Design review of a minibinder against a DUF1934 domain-containing protein

The binder covers a surface made mostly of beta strands on its target, a DUF1934 domain-containing protein from Eubacteriales. Methionines and other nonpolar side chains make up much of this surface, interspersed with tyrosines and charged residues. The starting design, an 83-residue minibinder, meets it with its second helix, its third strand and the loop that follows that strand.

Target sequence: MIMDREILLGITGMQWEMMDDGEQKTEDAEAVEMLTSADYFFKNGKHYFVYDETSGSGRKIGKSKIKITGDRIVEIMKAGEMRGGLFFEKDKRTLTCYETPYGQLHFGVWTTGIDVDVKEDEILAEIRYRMEMEDKPMADCCVKIHACSKGEKSAQMVRELMEHQKQDLIKAE

Starting binder sequence: MKELDAEEILEAARNIDDADVEEGPDRIRITVRSDDILEALRVLAELKKRLPADLSVRYAVKGPNPLFYYSPNASVSLDIKLN

Predicted structure:
Amino acid sequence: MIMDREILLGITGMQWEMMDDGEQKTEDAEAVEMLTSADYFFKNGKHYFVYDETSGSGRKIGKSKIKITGDRIVEIMKAGEMRGGLFFEKDKRTLTCYETPYGQLHFGVWTTGIDVDVKEDEILAEIRYRMEMEDKPMADCCVKIHACSKGEKSAQMVRELMEHQKQDLIKAE
Amino acid sequence: MKELDAEEILEAARNIDDADVEEGPDRIRITVRSDDILEALRVLAELKKRLPADLSVRYAVKGPNPLFYYSPNASVSLDIKLN
């Protein structure tokens, strides 16, 4: 695998809201896409991605780190105004506590699947999990991570994001 | 919790932009929709300060949070237990 130290990181999150009995509603998934530059390194058999996070207003909140261990474990650590970590491992349930200036957020994460595809110049990961609040299911979630060296593939990722944002503006009417 | 406290909570929630209120027999849920999760938390934390200190309250987050600091469909809810 040959990836530059400076890479483009795309993260897509999808969520299907659940009813109290654990059944999904019939609505389509809610989806969010984020694109950011990240520092990549490979150490002790693990893939690390370090990137800055901003609020919706563009204010820097802090740094975040994604760590991928083989095709089994993904960890996401936030440092800044929202502090905490997510730990994903198939069939594991973890409790997460995020600290913010306005209080603590507590939720459970039950990981139902992880797929990781390490290619020569990119890494693709998909994490499927269920969010729980006080032992009640809240949502099924899918997060897709796409890291690639800057070049043709990253330029295409930027173009695709711009196209989605353009269509969202048109649909607002 | 007194009936007047419930009405006060409902009145304060009406002043919050992009908020929904769900009133049940033993709880009130106030959901703030925002592209900025921290801003939604700030708004609900201000509301929480107006509540009696002995009320049982908790937050819930919806969306592919916490990987995203902004999301068009994210929301934060404050659950207020009335007993």
């Amino acid at each position: 695998m040959i990836m530059d130290r400076e890479i483009l990181l795309g993260i897509t999150g999808m969520q299907w809201e659940m009813m109290d009995d654990g059944e999904q509603k019939t609505e389509d998934a809610e989806a969010v896409e984020m694109l950011t530059s990240a520092d990549y390194f490979f150490k002790n058999g693990k893939h690390y991605f370090v990137y800055d996070e901003t609020s919706g207003s563009g204010r820097k909140i802090g740094k975040s780190k994604i760590k991928i261990t083989g095709d089994r474990i993904v960890e996401i650590m936030k440092a800044g105004e929202m502090r905490g970590g997510l730990f994903f491992e198939k069939d594991k349930r973890t409790l997460t506590c995020y600290e913010t200036p306005y209080g603590q957020l507590h939720f459970g994460v039950w990981t139902t699947g992880i797929d990781v595809d390490v290619k020569e110049d990119e890494i693709l990961a998909e994490i499927r999990y269920r969010m729980e609040m006080e032992d009640k299911p809240m949502a099924d979630c899918c997060v897709k991570i796409h890291a690639c060296s800057k070049g043709e593939k990253s330029a295409q990722m930027v173009r695709e994001l711009m196209e989605h944002q353009k269509q969202d503006l048109i649909k607002a009417e | 919790m007194k009936e007047l406290d419930a009405e006060e909570i409902l009145e304060a929630a009406r002043n919050i932009d992009d908020a929904d209120v769900e009133e049940g027999p033993d709880r009130i849920r106030i959901t703030v929709r925002s592209d900025d999760i921290l801003e939604a938390l700030r708004v609900l934390a201000e509301l929480k300060k107006r509540l009696p200190a002995d009320l049982s309250v908790r937050y819930a987050v919806k969306g592919p949070n916490p990987l995203f600091y902004y999301s068009p469909n994210a929301s934060v809810s404050l659950d207020i237990k009335l007993n």

All structures and effects on binding described here are computed estimates, and none has been checked by experiment. Each trial makes one or more replacements in the current lead, which at first is the starting design.

Trial 1. The replacements are K62->R, Y69->P and D79->N. Binder K62 forms a salt bridge with target E17, loop residue Y69 lies against target E53, I61, K78 and M82, and D79 has no lasting contact. Once these are made, the binder is predicted to grip the target far more tightly, and it becomes the current lead. R62 keeps the bridge, though near the like charge of target K25, P69 meets target E53, S55, I61 and M82, and N79 grazes target E134. Binder Y59 gains a hydrogen bond to the backbone of target Y102. Proline may stiffen the loop in a useful shape, but no single replacement can be credited.

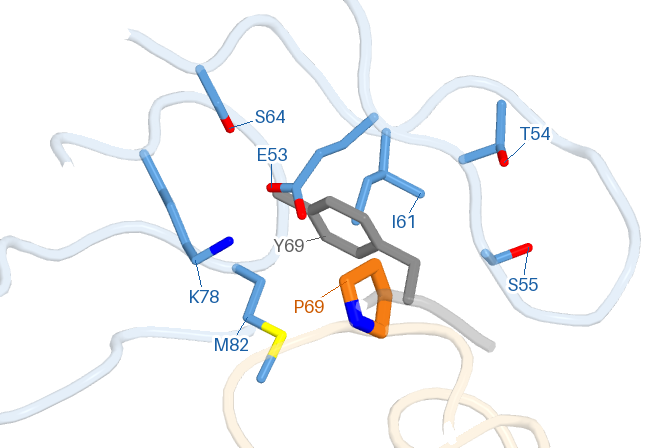
Y69->P, with the old side chain in gray, the new one in orange and target residues including E53, S55, I61 and M82 in blue. The close-ups each come from a single predicted structure, whose polar contacts are dashed; the text counts only contacts that most of the models share.

Trial 2. F68->R changes a loop residue that rests on target I11. Following this replacement, the binder is expected to bind less tightly, so the current lead stays. R68 lies against target M34 instead, and binder V61 loses touch with target M133. A charged group is probably a poor substitute for a ring among nonpolar side chains.

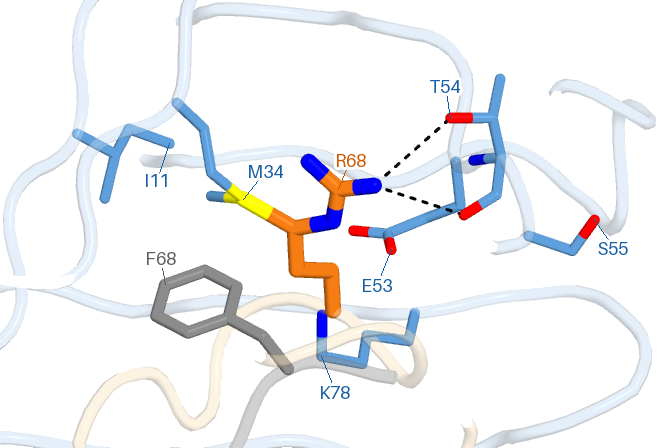
F68->R, with target I11, M34, E53 and K78.

Trial 3. K81->R alters a residue of the fourth strand that has no regular contact with the target. The modelled interaction is essentially undisturbed, and the replacement is not kept. Arginine finds no partner either, which likely explains the result.

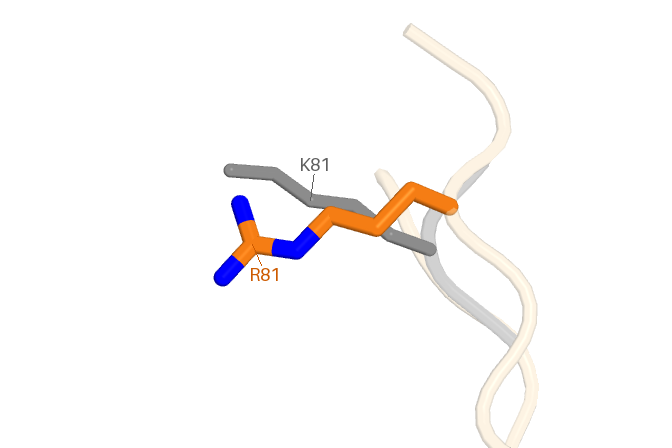
K81->R, with no target residue near enough to draw.

Trial 4. P64->M replaces a loop proline that only brushes target Q15. This variant is predicted to be a stronger binder than the current lead and takes its place. M64 reaches target F107 and M131 and makes a backbone hydrogen bond to target Q15, while binder P66 gains contact with target Y98. The benefit plausibly comes from a longer nonpolar side chain, together with a backbone NH that proline lacks.

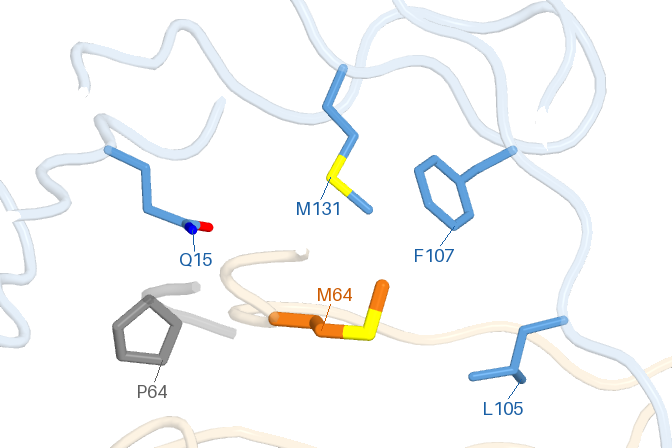
P64->M, with the old binder laid onto the new pose beside target Q15, L105, F107 and M131.

Trial 5. F68->R is made in the new current lead, where the ring touches target I11, T12, G13, V32, E33 and M34. If tested, it is expected to come out behind the current lead, and it is dropped. R68 adds a backbone hydrogen bond to target E53 but retains only M34 from that patch. Binder P66 also loses target Y98, F107 and M131, suggesting that the ring helps seat the surrounding loop.

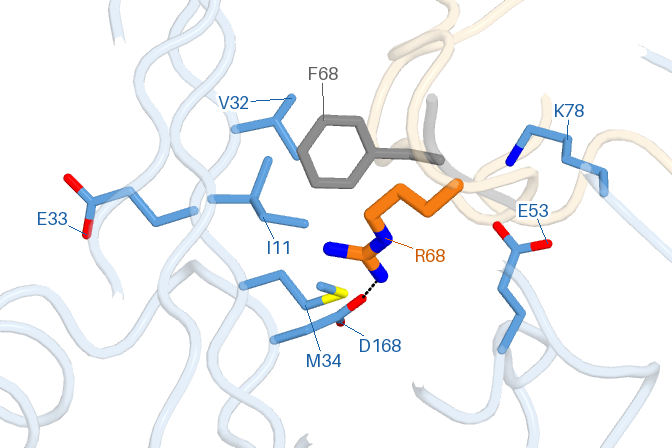
F68->R, with target I11, V32, E33, M34 and E53.

Trial 6. R58->S shortens a third-strand residue that forms a salt bridge with target E134. If you make this replacement, predicted binding stays about where it is, and the current lead keeps R58. Serine has no stable contact, but binder R29 now bridges to target E134, and binder A60 and N79 also engage it. These substitutes may make up for the lost pair.

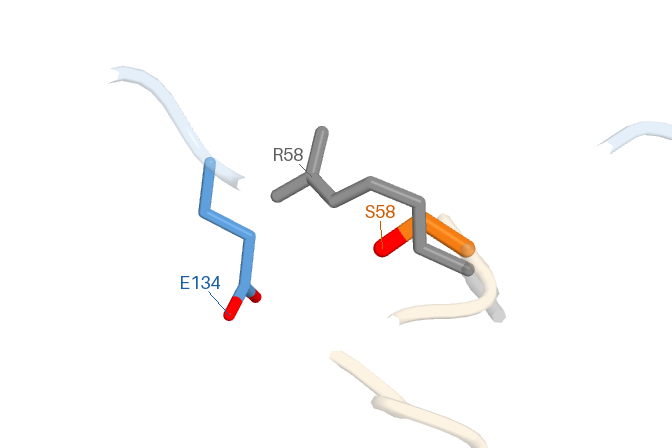
R58->S, with target E134.

Trial 7. L67->V trims a loop residue nestled against target I76, L86, F88 and V143. Once it is made, the binder is predicted to grip about as tightly as the current lead, which is retained. Valine gives up target L86 and F88 but keeps the other two, along with a backbone hydrogen bond to target K78. A smaller nonpolar side chain appears sufficient here.

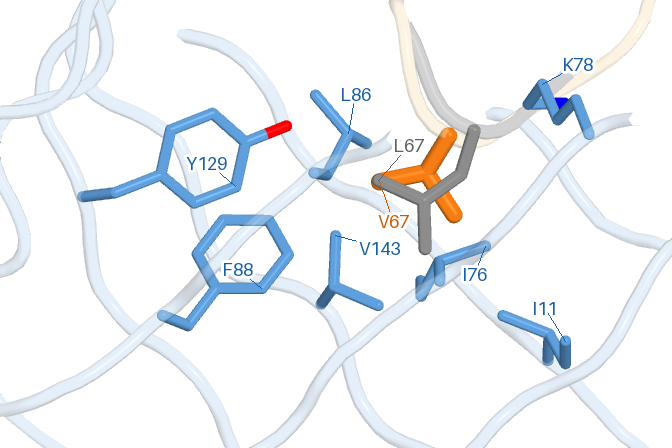
L67->V, with target I76, K78, L86, F88 and V143.

Trial 8. R42->K, M64->E and F68->E come together. Helix residue R42 leans on target Y102, M64 on target F107 and M131, and F68 on the patch around target I11 and M34. Following these replacements, the binder is predicted to bind far less tightly, and none is kept. K42 still meets target Y102, but E64 retains only its backbone hydrogen bond, and E68 merely skims target T54 and K78. Placing carboxylates at two nonpolar sites is a likely cause, since they are costly to strip of water, though the three effects cannot be separated.

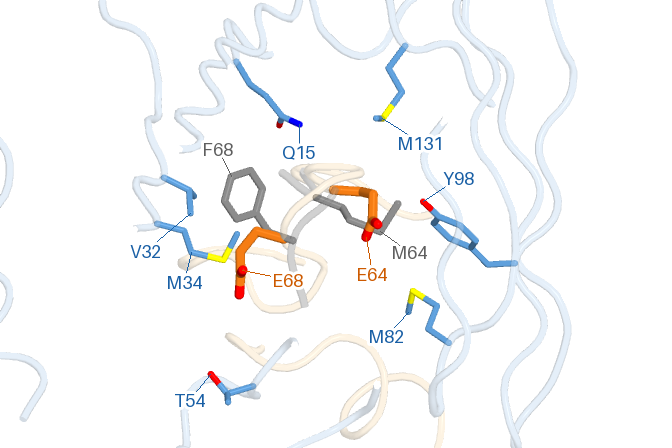
F68->E and M64->E, with target Q15, V32, M34, T54 and M131.

Trial 9. The replacements are L38->D, Y59->K and R62->S. Helix residue L38 sits against target I61, E81, M82 and T100, Y59 bonds to the backbone of target Y102, and R62 pairs with target E17. Due to these changes, the predicted interaction is severely undermined, and the current lead stands. The binder cannot be placed reliably on the target, so its new contacts are unknown. Disturbing nonpolar packing, a hydrogen bond and a salt bridge at once may be too much.

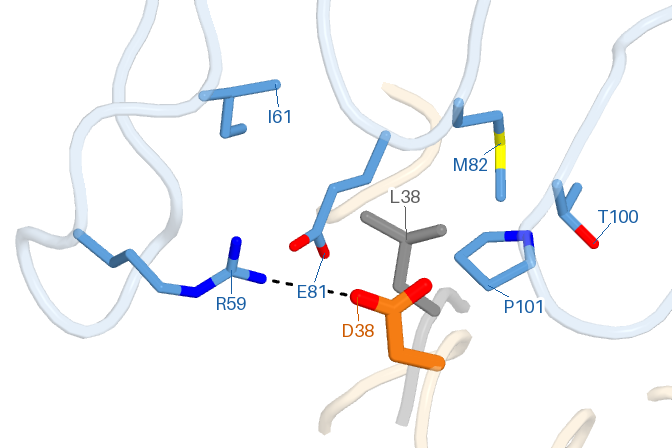
L38->D, with target I61, E81, M82 and T100.

Trial 10. R42->W, R58->N and P69->I are combined. Beforehand, R42 touches target Y102, R58 pairs with target E134, and P69 meets target E53, T54 and I61. This variant is predicted to be a weaker binder than the current lead and is set aside. W42 stays on target Y102, N58 hydrogen-bonds to target E134, and I69 contacts target E53, I61 and M82. The backbone bond to target Q15 passes from binder M64 to G63. With so much preserved, the contacts do not clearly explain the loss.

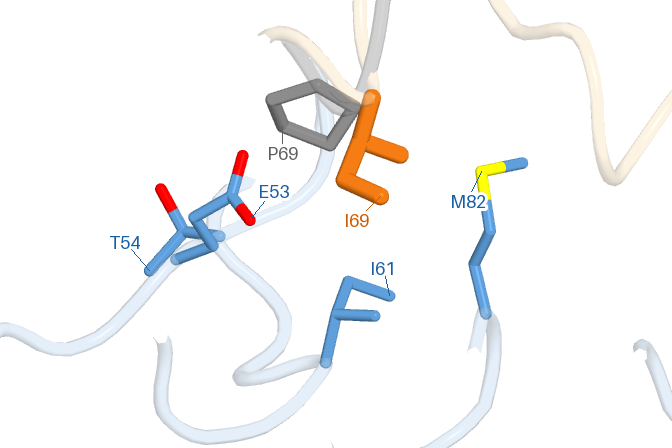
P69->I, with target E53, T54, I61 and M82.

Trial 11. A60->T enlarges a third-strand residue that only just reaches target M133. If tested, it is expected to come out ahead of the current lead, and it is carried forward. T60 fits against both target M133 and E134. Threonine probably fills space that alanine leaves open, and its branched side chain generally suits a strand.

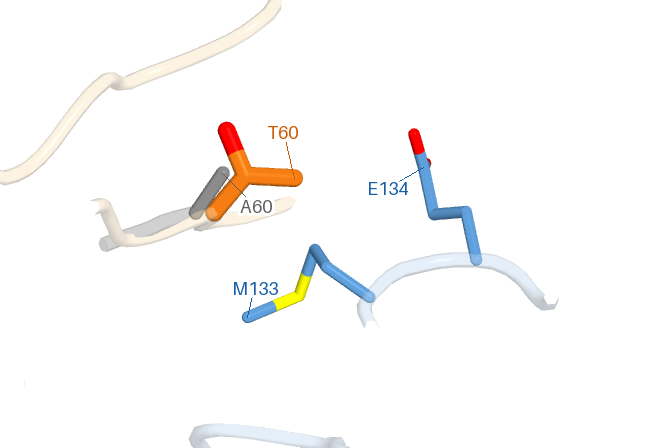
A60->T, with target M133 and E134.

Trial 12. R58->S, V61->A and L67->V shorten three side chains. R58 pairs with target E134, V61 touches target L105 and M133, and L67 meets target I76, L86, F88 and V143. If you make all three, computed binding holds roughly steady, and the current lead is unchanged. S58 grazes target E134, A61 keeps target M133, and V67 keeps target I76 and V143 with a backbone hydrogen bond to target K78. The lost contacts seem to contribute little overall.

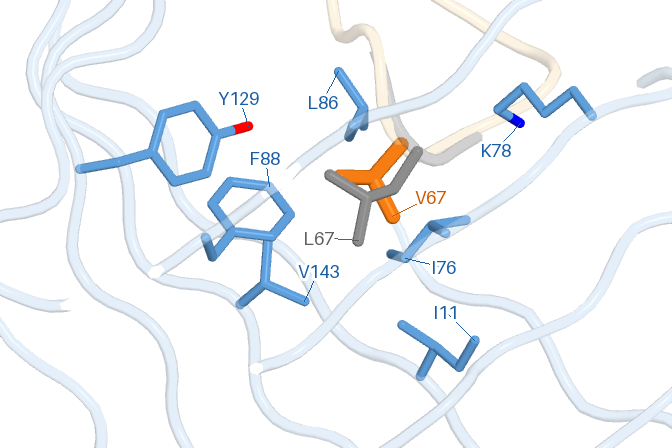
L67->V, with target I76, K78, L86, F88 and V143.

Trial 13. F68->R is made with T60 in place, the ring again covering target I11 to G13 and V32 to M34. Once it is made, the binder is predicted to grip more loosely than the current lead, so F68 stays. R68 touches target V32 and M34 and hydrogen-bonds to the backbone of target E33, but leaves the I11 strand. The added polar bond apparently cannot repay the loss of broad aromatic packing.

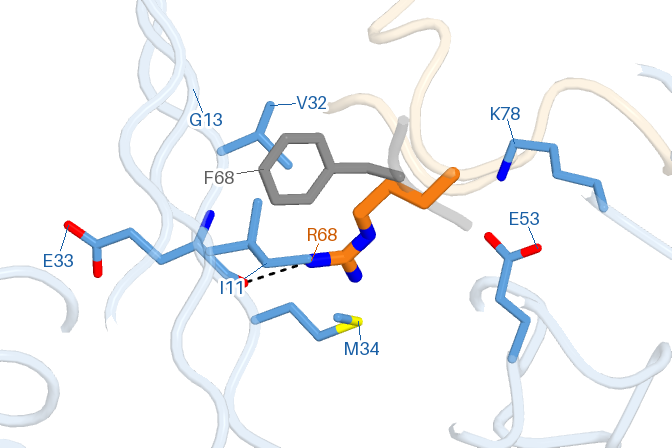
F68->R, with target I11, G13, V32, E33 and M34.

Trial 14. R42->M changes the helix arginine that lies against target Y102. Following this replacement, the binder is expected to bind far less tightly, and R42 is retained. M42 touches target Y102, G103 and L105, but the whole binder shifts. New polar pairs form, while binder I37, L38 and L41 lose target M82, E81 and T100, respectively. Arginine may help keep the helix in position, although its own contacts do not show how.

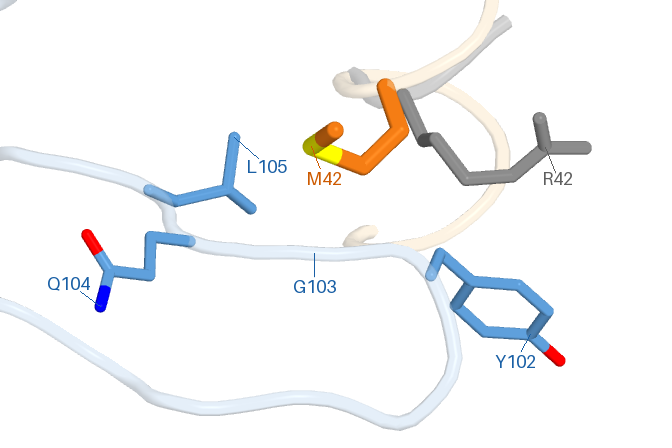
R42->M, with the old binder laid onto the new pose beside target Y102, G103, Q104 and L105.

Trial 15. V61->A is made alone, at the strand residue touching target L105 and M133. The predicted interaction is largely undisturbed, and the current lead keeps valine. A61 holds on to target M133, while binder Y59 loses its contacts with target Y102 and L105. As in trial 12, the extra bulk of valine seems dispensable.

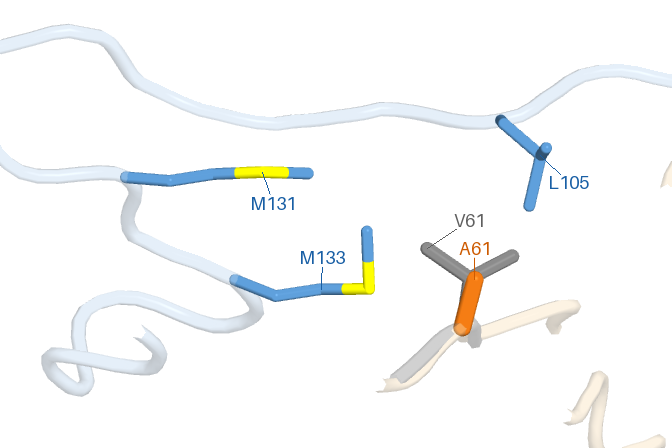
V61->A, with target L105, M131 and M133.

Trial 16. K81->R is made in the current lead, where the lysine still has no consistent target partner. This variant is predicted to bind much like the current lead and is not adopted. Arginine likewise forms no lasting contact, presumably because the position lies outside the interface.

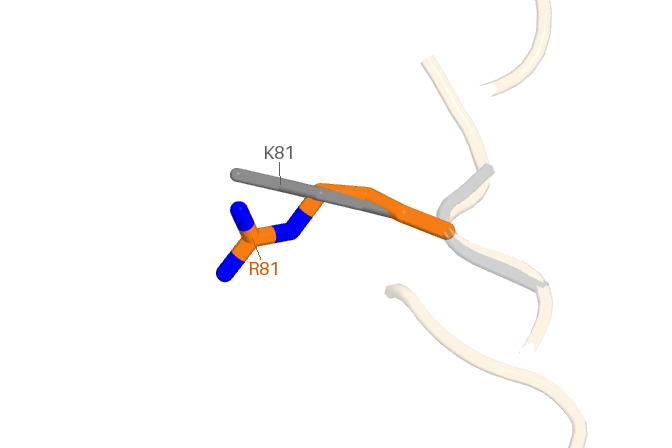
K81->R, with no target residue within drawing distance.

The best design overall is the one from trial 11. It carries K62->R, Y69->P, D79->N, P64->M and A60->T, has a confidently modelled interface, and is predicted to bind far more strongly than the starting design.

Final binder sequence: MKELDAEEILEAARNIDDADVEEGPDRIRITVRSDDILEALRVLAELKKRLPADLSVRYTVRGMNPLFPYSPNASVSLNIKLN

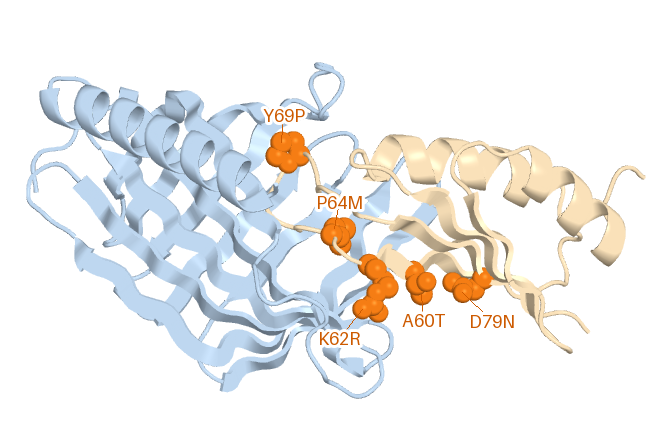
The whole final complex, with the target in pale blue, the binder in pale orange and the side chains that differ from the start as orange spheres.

The predictions favor a binder loop that lays nonpolar side chains across the target's strands. Phenylalanine at binder position 68 suits the patch around target I11, V32 and M34, and methionine at 64 suits target F107 and M131. Binder P66 contacts target Y98 and F107 but is never varied, while position 67 accepts leucine or valine. Binder P69, R62 and N79 are favored as a set, with their separate contributions unknown.

Along the binder's third strand, the predictions prefer threonine to alanine at 60, against target M133 and E134, and tolerate smaller residues at 58 and 61. On the helix they favor keeping R42 beside target Y102. Nonpolar L38 also looks worth preserving, though it is changed only together with Y59 and R62.

The predictions argue against arginine at binder position 68, methionine at 42, and the combinations that put acidic residues into the nonpolar sites at 38, 64 and 68. The combination of W42, N58 and I69 is also disfavored, and exchanging lysine for arginine at 81 offers no expected gain.